The target is a bacterial WxL domain-containing protein.

Target sequence: MKKTVLAVVGIVGFSGVLATQQAFAEDINVNYTSNGAITFEPDTDPTKPVNPTNPDEKVEPEDPTDPTGPKPGTAGPLSIDYASSFQFGAQKITSDTKDYYAQIQTFKDGTTGPNYVQVTDKRGTQEGWTLSAVQNGQFKTAQNEELVGAALSIANAGVTSIVDAAYAPTPTAAHTFVPGTEVELVKAEDGKGMGTWVYRFGKDATEGATAVKLNVPGKAIKLAKEYRTTLTWTLKSVPTNVGG

Starting minibinder sequence: MSEVIEEFFEVARERRARGEEFDDEFMEFAERARAMRRAYVEDPEGVDKAEEQAFNRELRDFLRRVRARRQ

Predicted structure:
């Protein structure tokens, strides 16, 4: 449709100019405004684990320390959706000080990836959060015999998401755990950390194969038994004014 | 996917619901069962049927022993 130079239709203050020059071709051109509207609400439903190397894919992680599979994620609009268990496997007794590495994360679909922790913030408030961890004691047997001097560490840690990196929380790239001492590992400041974020130990399965380490002193007494520990991951909201 | 592998993981869930722990042999079978399942998902035509049948037989024997000891 050809547009003739159009004077502003229906404005009385310009009538003298408009009346003389804006003869239209015989076309009709009418407008009608209608509305579109959407409202979002917080979501408290569980969030499924995502692939830590391709976070737009859903996955089903396996837990090599638990035949029943991983625990379900926490409830609520700020949730821990998944945290890898660290399996160092069967090892021969040695008198050498030695590093052992946790198995990489496996998934039911046959893929692999780094070990990771997944957090989802669906509060709709953008208030931020912190993710902390504590190793709940030294590796020990069921008879409470400790693997004295063993040190658990993470390295090459980072965050990823389908959410724009401008909103990324700040990760701790490396840490050596002290049993019983809580550490803040990831912080989302105000305006950051909304959506689903993966805190991964290594950027992929290759880097992840050496990212979770247990150093065991050669002098440590090693019984031919399983040694275990647990980690507690804690997710906290950050108050709007963190002055208190 | 093998029916006996599904039965094994159902037994694992039942034991956890009763508060029972998993010994080393149970954990080893769990890992082998997961490895077989992953192999099937990756390439169902590439799974060696003789190895699968031998594993399934071994797993059935294990489950019989677990059930005999549940007291």
């Amino acid at each position: 449709m050809k547009k003739t130079v159009l004077a502003v239709v229906g404005i009385v203050g310009f009538s003298g100019v408009l009346a003389t020059q804006q003869a239209f071709a015989e076309d009709i051109n009418v407008n009608y405004t209608s509305n579109g509207a959407i409202t979002f609400e917080p979501d408290t439903d569980p969030t499924k684990p995502v692939n830590p190397t391709n976070p737009d894919e859903k996955v089903e992680p396996e837990d090599p320390t638990d035949p029943t599979g991983p625990k379900p994620g926490t409830a609520g609009p700020l949730s821990i959706d998944y945290a890898s268990s660290f399996q160092f496997g069967a090892q021969k007794i040695t008198s050498d000080t030695k590093d052992y590495y946790a198995q990489i994360q496996t998934f039911k679909d046959g893929t692999t990836g780094p070990n990771y922790v997944q957090v989802t913030d669906k509060r709709g408030t953008q208030e931020g959060w912190t993710l902390s961890a504590v190793q709940n004691g030294q590796f020990k047997t069921a008879q409470n015999e400790e693997l004295v001097g063993a040190a658990l560490s993470i390295a090459n840690a980072g965050v990823t998401s389908i959410v724009d990196a401008a909103y990324a929380p700040t990760p701790t790239a490396a840490h050596t755990f002290v049993p019983g001492t809580e550490v803040e590992l990831v912080k989302a400041e105000d305006g950051k950390g909304m959506g689903t974020w993966v805190y991964r130990f290594g950027k992929d399965a290759t880097e992840g194969a050496t990212a979770v380490k247990l150093n065991v002193p050669g002098k440590a007494i090693k019984l031919a038994k399983e040694y275990r520990t647990t980690l507690t991951w804690t997710l906290k909201s950050v108050p709007t004014n963190v002055g208190g | 996917m093998s029916e006996v592998i599904e039965e094994f993981f159902e037994v694992a869930r039942e034991r956890r619901a009763r508060g029972e722990e998993f010994d080393d042999e149970f954990m080893e079978f769990a890992e082998r069962a997961r490895a077989m399942r992953r192999a099937y998902v990756e390439d169902p035509e590439g799974v060696d049927k003789a190895e699968e049948q031998a594993f399934n037989r071994e797993l059935r024997d294990f489950l019989r022993r677990v059930r005999a000891r549940r007291q």

All structures and effects on binding described here are computed, not measured.

## Val41Ala

Val41, on the binder's second helix, rests against target Asp109. With alanine in its place, computed binding goes up, and this design becomes the parent, the basis for further substitutions. Ala41 still meets Asp109, so a lone methyl group may fit this loop more comfortably than a branched side chain.

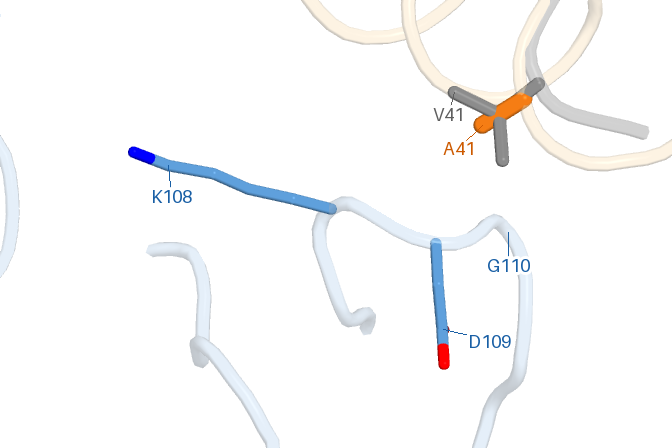
Val41Ala, with the old side chain in gray, the new one in orange and target Lys108, Asp109 and Gly110 in blue. Only one of the repeated predictions is pictured each time, with dashes for its possible hydrogen bonds; the text counts only contacts that most of the models share.

## Arg34Met

Arg34, also on helix 2, lies against target Glu62. Methionine here is expected to reduce affinity greatly, so the parent stands. Met34 still touches Glu62, while binder Arg38 gains a hydrogen bond to target Thr106 and binder Phe22 loses target Thr68. An uncharged chain is probably a poor partner for this acidic loop.

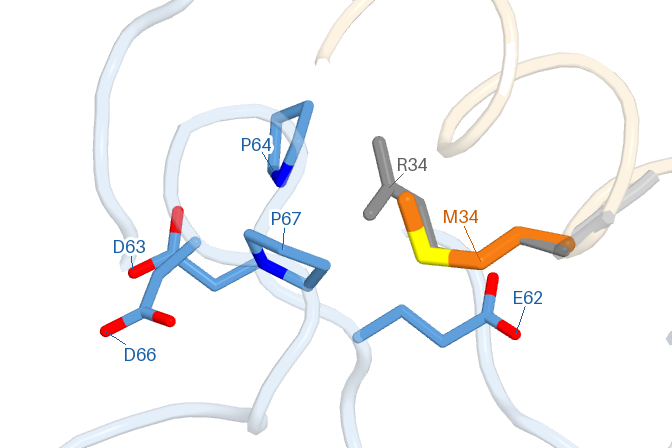
Arg34Met beside target Glu62, Asp63, Pro64, Asp66 and Pro67.

## Phe9Met

Methionine replaces Phe9, a helix 1 residue that only grazes target Pro67. The design comes out far behind in the prediction and is dropped. Met9 reaches target Thr68, but binder Arg16 and Phe22 stop packing against that threonine. The aromatic ring may serve mainly to position its neighbors.

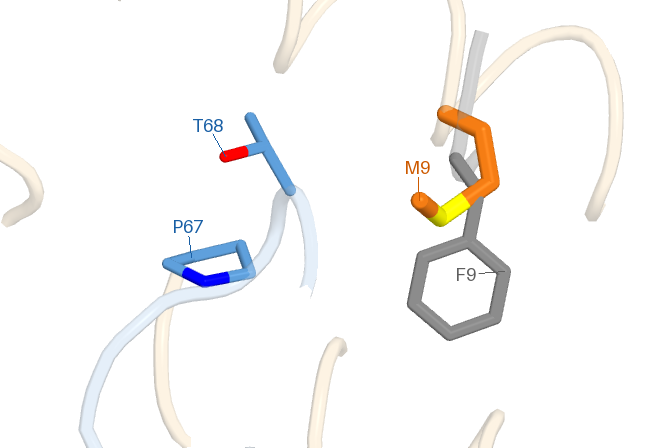
Phe9Met with target Pro67 and Thr68.

## Arg37Trp

Arg37 on helix 2 forms a salt bridge with target Glu62 and leans on target Lys108 despite their like charges. With tryptophan, predicted affinity decreases sharply, and arginine stays. No reliable bound arrangement emerges, so the cause is uncertain, though the lost charge and the bulky ring are both plausible.

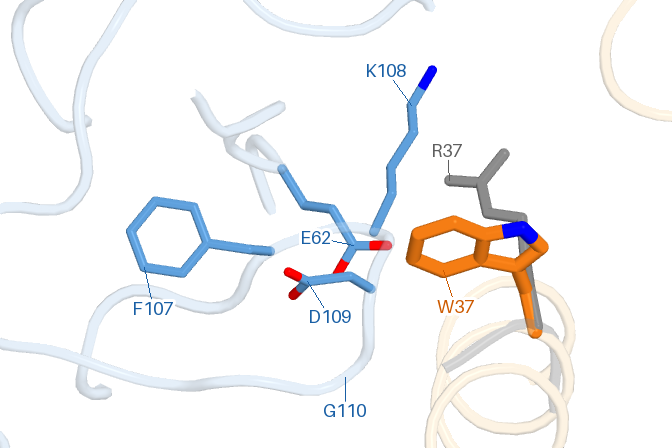
Arg37Trp laid onto the parent's pose, near target Glu62 and Phe107 to Gly110.

## Glu42Arg/Gln53Ala

Glu42 on helix 2 brushes target Asp109 and Gly110, while Gln53 on helix 3 has no lasting contact with the target. Changed together to arginine and alanine, they give a design that outperforms the parent in silico and replaces it. Arg42 settles against Gly110, and Ala53 stays out of steady contact. Reversing the charge near Asp109 may help, but neither substitution is tested alone.

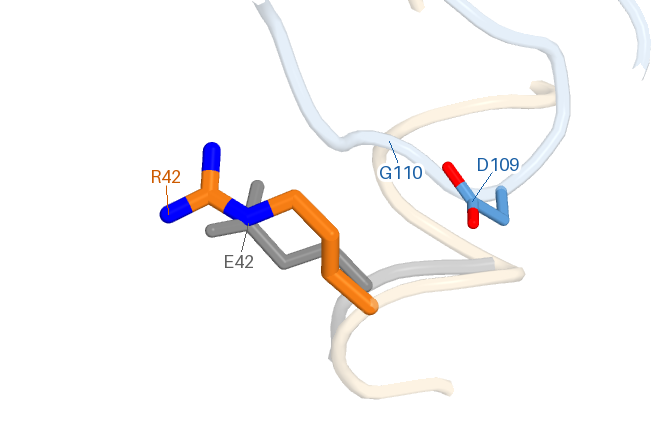
Glu42Arg beside target Asp109 and Gly110.

## Arg34Gln

In the new parent, Arg34 touches target Glu62 and donates hydrogen bonds to the backbone of target Asp63 and Asp66. Computed binding goes down steeply with glutamine, which is not retained. Gln34 keeps only the Glu62 contact, and binder Arg16 loses its hydrogen bond to target Thr68. Polarity alone seems unable to replace arginine's long, charged side chain.

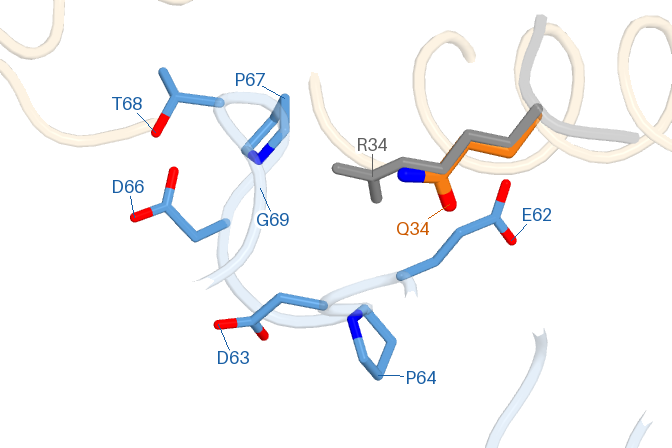
Arg34Gln along the target loop that includes Glu62, Asp63 and Asp66.

## Phe26Leu

Phe26 on helix 2 sits against target Pro67. Leucine leaves predicted affinity essentially unchanged, and the parent keeps phenylalanine. Leu26 still meets Pro67, which gains a contact with binder Arg34 and loses one with binder Ala12. Binder Arg37 gives up its salt bridge to target Glu62 and its packing against target Lys108. A nonaromatic hydrophobic side chain appears adequate at position 26.

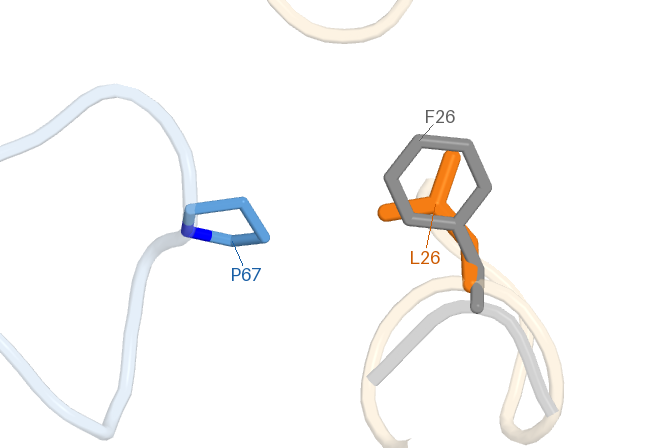
Phe26Leu next to target Pro67.

## Ala41Glu

Binder Ala41, in contact with target Asp109, becomes glutamate. This design underperforms in silico and is set aside. Glu41 still touches Asp109, and binder Arg34 picks up target Pro67. The longer side chain may crowd the loop, with any role for charge repulsion left open.

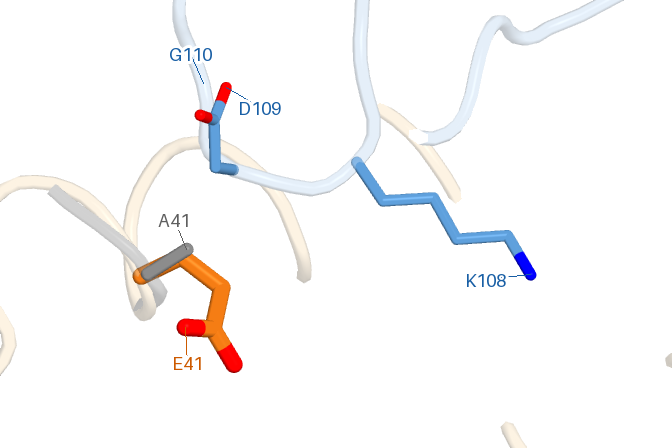
Ala41Glu facing target Lys108, Asp109 and Gly110.

## Arg16Met

From helix 1, Arg16 makes a salt bridge with target Asp66 and both touches and hydrogen-bonds to target Thr68. On substitution with methionine, predicted affinity decreases greatly, so Arg16 remains. Met16 preserves the packing but neither polar interaction, and binder Arg34 loses its hydrogen bonds to the target backbone at Asp63 and Asp66. The two arginines may cooperate in holding this loop.

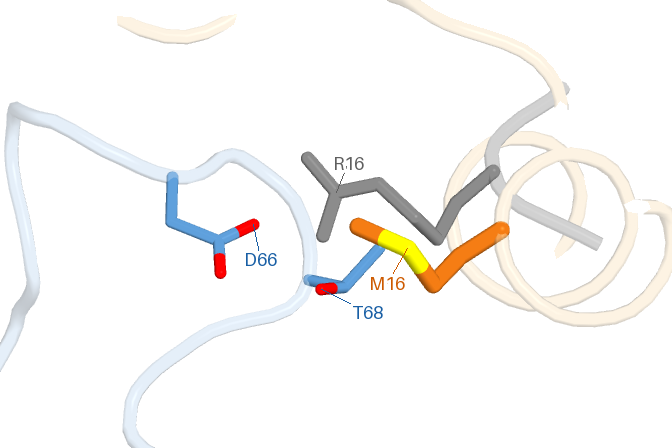
Arg16Met with target Asp66 and Thr68.

## Asp24Ala

Asp24 on helix 2 makes no persistent contact with the target. Alanine here is expected to enhance affinity, and the design becomes the parent. Ala24 has no steady partner either, so direct contacts do not explain the gain. Removing a negative charge may ease repulsion from acidic target residues such as Glu226, which lies near Asp24 in the starting complex.

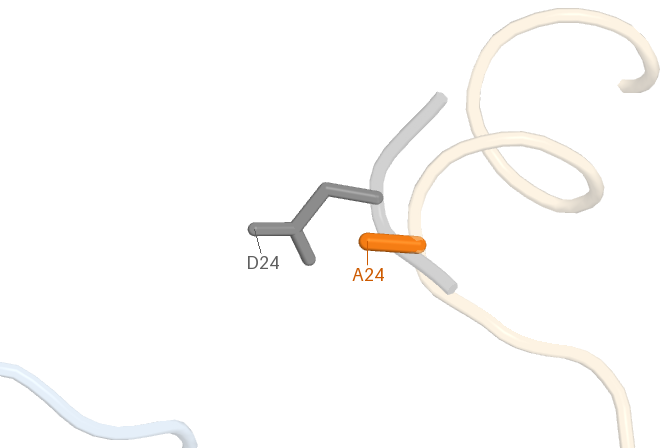
Asp24Ala, with no target residue close enough to be drawn.

## Ala30Leu

Ala30 on helix 2 presents its methyl group to target Pro67. Enlarging it to leucine puts the design far behind in the prediction, and alanine is kept. Leu30 touches both Pro67 and target Thr68, but the binder now sits differently on the target. The original arrangement probably has no room for the larger side chain.

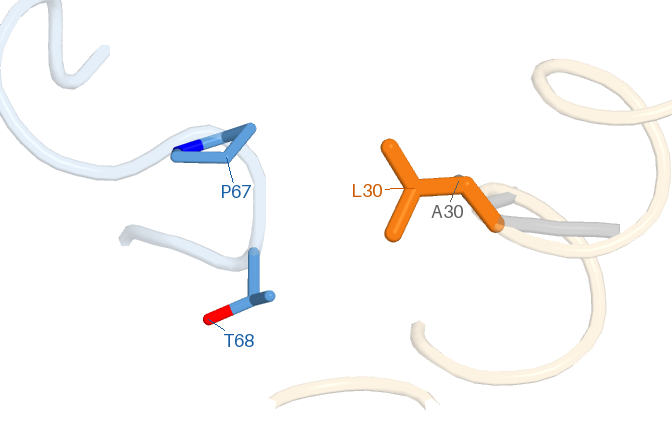
Ala30Leu near target Pro67 and Thr68, with the old binder laid onto the new pose.

## Ala41Arg/Arg42Lys

Binder Ala41 and Arg42, which touch target Asp109 and Gly110 respectively, become arginine and lysine. Computed binding goes down by a wide margin, and neither is carried forward. Arg41 spans target Lys108 and Asp109, whereas Lys42 only skims the loop. Binder Arg34 gains a hydrogen bond to the backbone of target Pro67, but binder Ala12 and Arg37 lose their packing against Pro67 and Lys108, respectively. Crowding at 41, looser contact at 42 or both could be responsible.

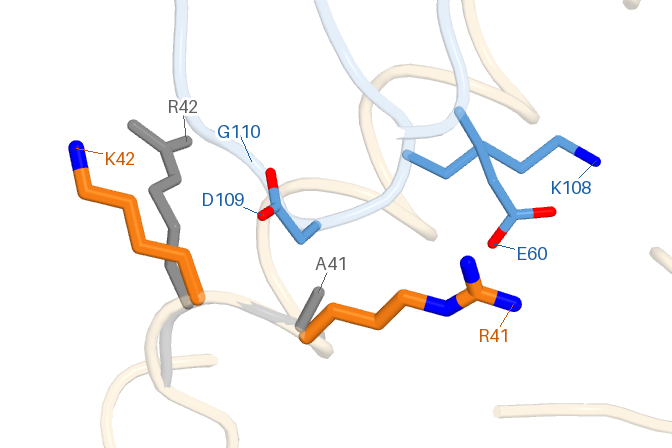
Ala41Arg/Arg42Lys with target Glu60, Lys108, Asp109 and Gly110.

## Arg38His

Arg38 on helix 2 links two target segments, pairing with the charge of Glu62 while lying against Thr106 and Gly110. The histidine design underperforms heavily in silico, leaving the parent in place. His38 keeps those neighbors and hydrogen-bonds to Glu62 and the backbone of target Phe107, but the salt bridge disappears and binder Arg42 loses Gly110. The hydrogen bonds apparently cannot make up for the ion pair.

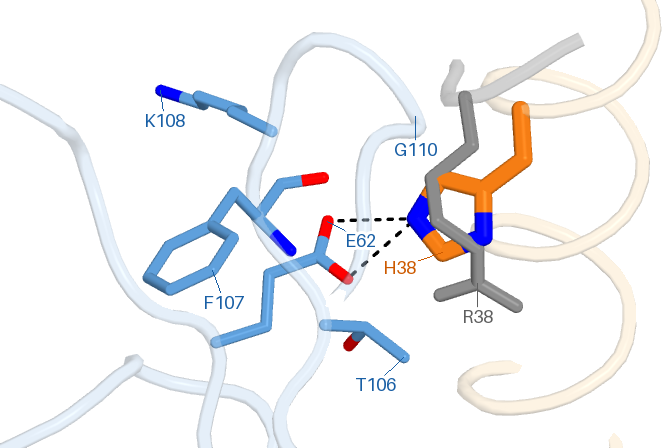
Arg38His among target Glu62, Thr106, Phe107, Lys108 and Gly110.

## Ala12Leu

Ala12 on helix 1 is another neighbor of target Pro67. Leucine is expected to reduce affinity severely and is not adopted. The binder can no longer be placed with confidence, so its new contacts are unknown. As at position 30, added bulk may fill space that the proline needs.

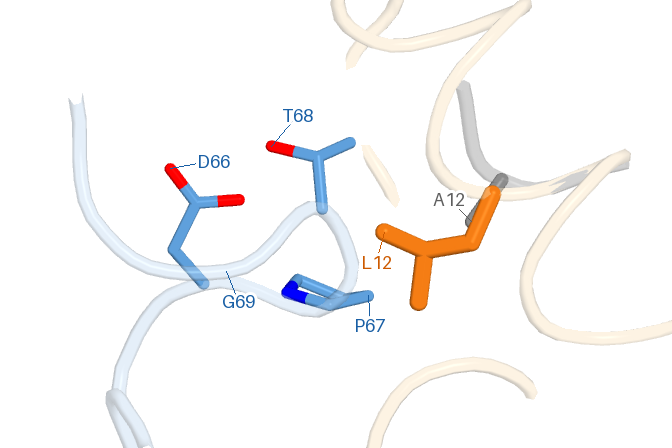
Ala12Leu laid onto the parent's pose, beside target Asp66 to Gly69.

## Ala41Gln

Glutamine replaces binder Ala41 next to target Asp109. Predicted affinity decreases sharply, and the parent is unchanged. Gln41 maintains the contact, and binder Arg34 adds a hydrogen bond to the backbone of target Pro67. Since a neutral side chain also costs predicted affinity, size is a likelier problem than charge. The contacts do not explain why the drop is larger than with glutamate.

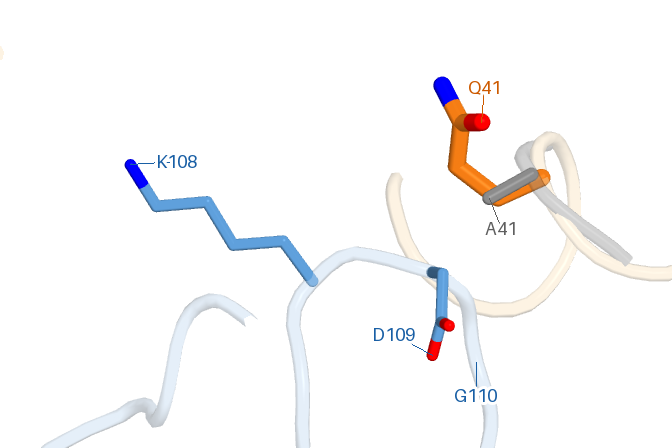
Ala41Gln facing target Lys108, Asp109 and Gly110.

## Phe9Ile/Arg34Lys

Binder Phe9, at the fringe of target Pro67, becomes isoleucine, and binder Arg34, against target Glu62, becomes lysine. The design comes out far behind in the prediction and is discarded. Its placement on the target is too uncertain to assign contacts. Lysine keeps the charge but lacks arginine's broad hydrogen-bonding group; however, both positions are sensitive on their own, so either substitution could be the cause.

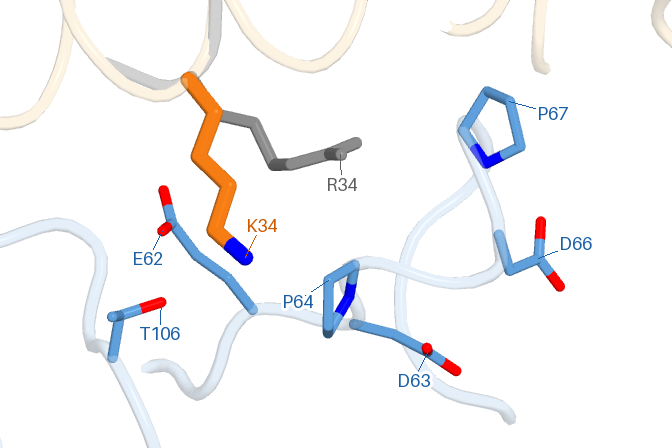
Arg34Lys laid onto the parent's pose, near target Glu62, Asp63, Asp66 and Thr106.

## The preferred design

The best design carries Asp24Ala/Val41Ala/Glu42Arg/Gln53Ala. It far outperforms the starting binder in silico, and its interface is predicted with confidence.

Final sequence: MSEVIEEFFEVARERRARGEEFDAEFMEFAERARAMRRAYARDPEGVDKAEEAAFNRELRDFLRRVRARRQ

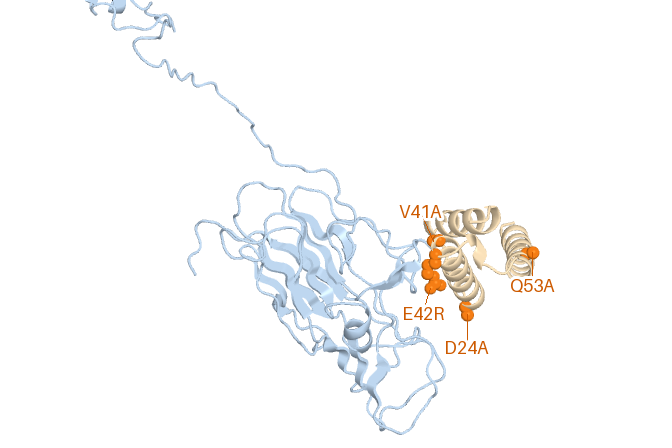
The final complex, with the target in pale blue, the binder in pale orange and the side chains that differ from the start as orange spheres.

The predictions favor a binder that meets the target's acidic loop with arginines: Arg16 at Asp66 and Thr68, and Arg34, Arg37 and Arg38 around Glu62. Target Pro67 calls for a snug hydrophobic pocket, formed by binder Ala12, Phe22, Phe26, Met27 and Ala30, with Phe9 at its edge. Leucine serves about as well at 26, but positions 12 and 30 are best kept small.

Beside target Asp109 and Gly110, the favored binder has alanine at 41 and arginine at 42, the latter introduced together with Ala53. Alanine is also preferred to aspartate at 24. The changes to avoid are replacing the arginines at 16, 34, 37 or 38, removing the ring at 9, and adding bulk at 12, 30 or 41.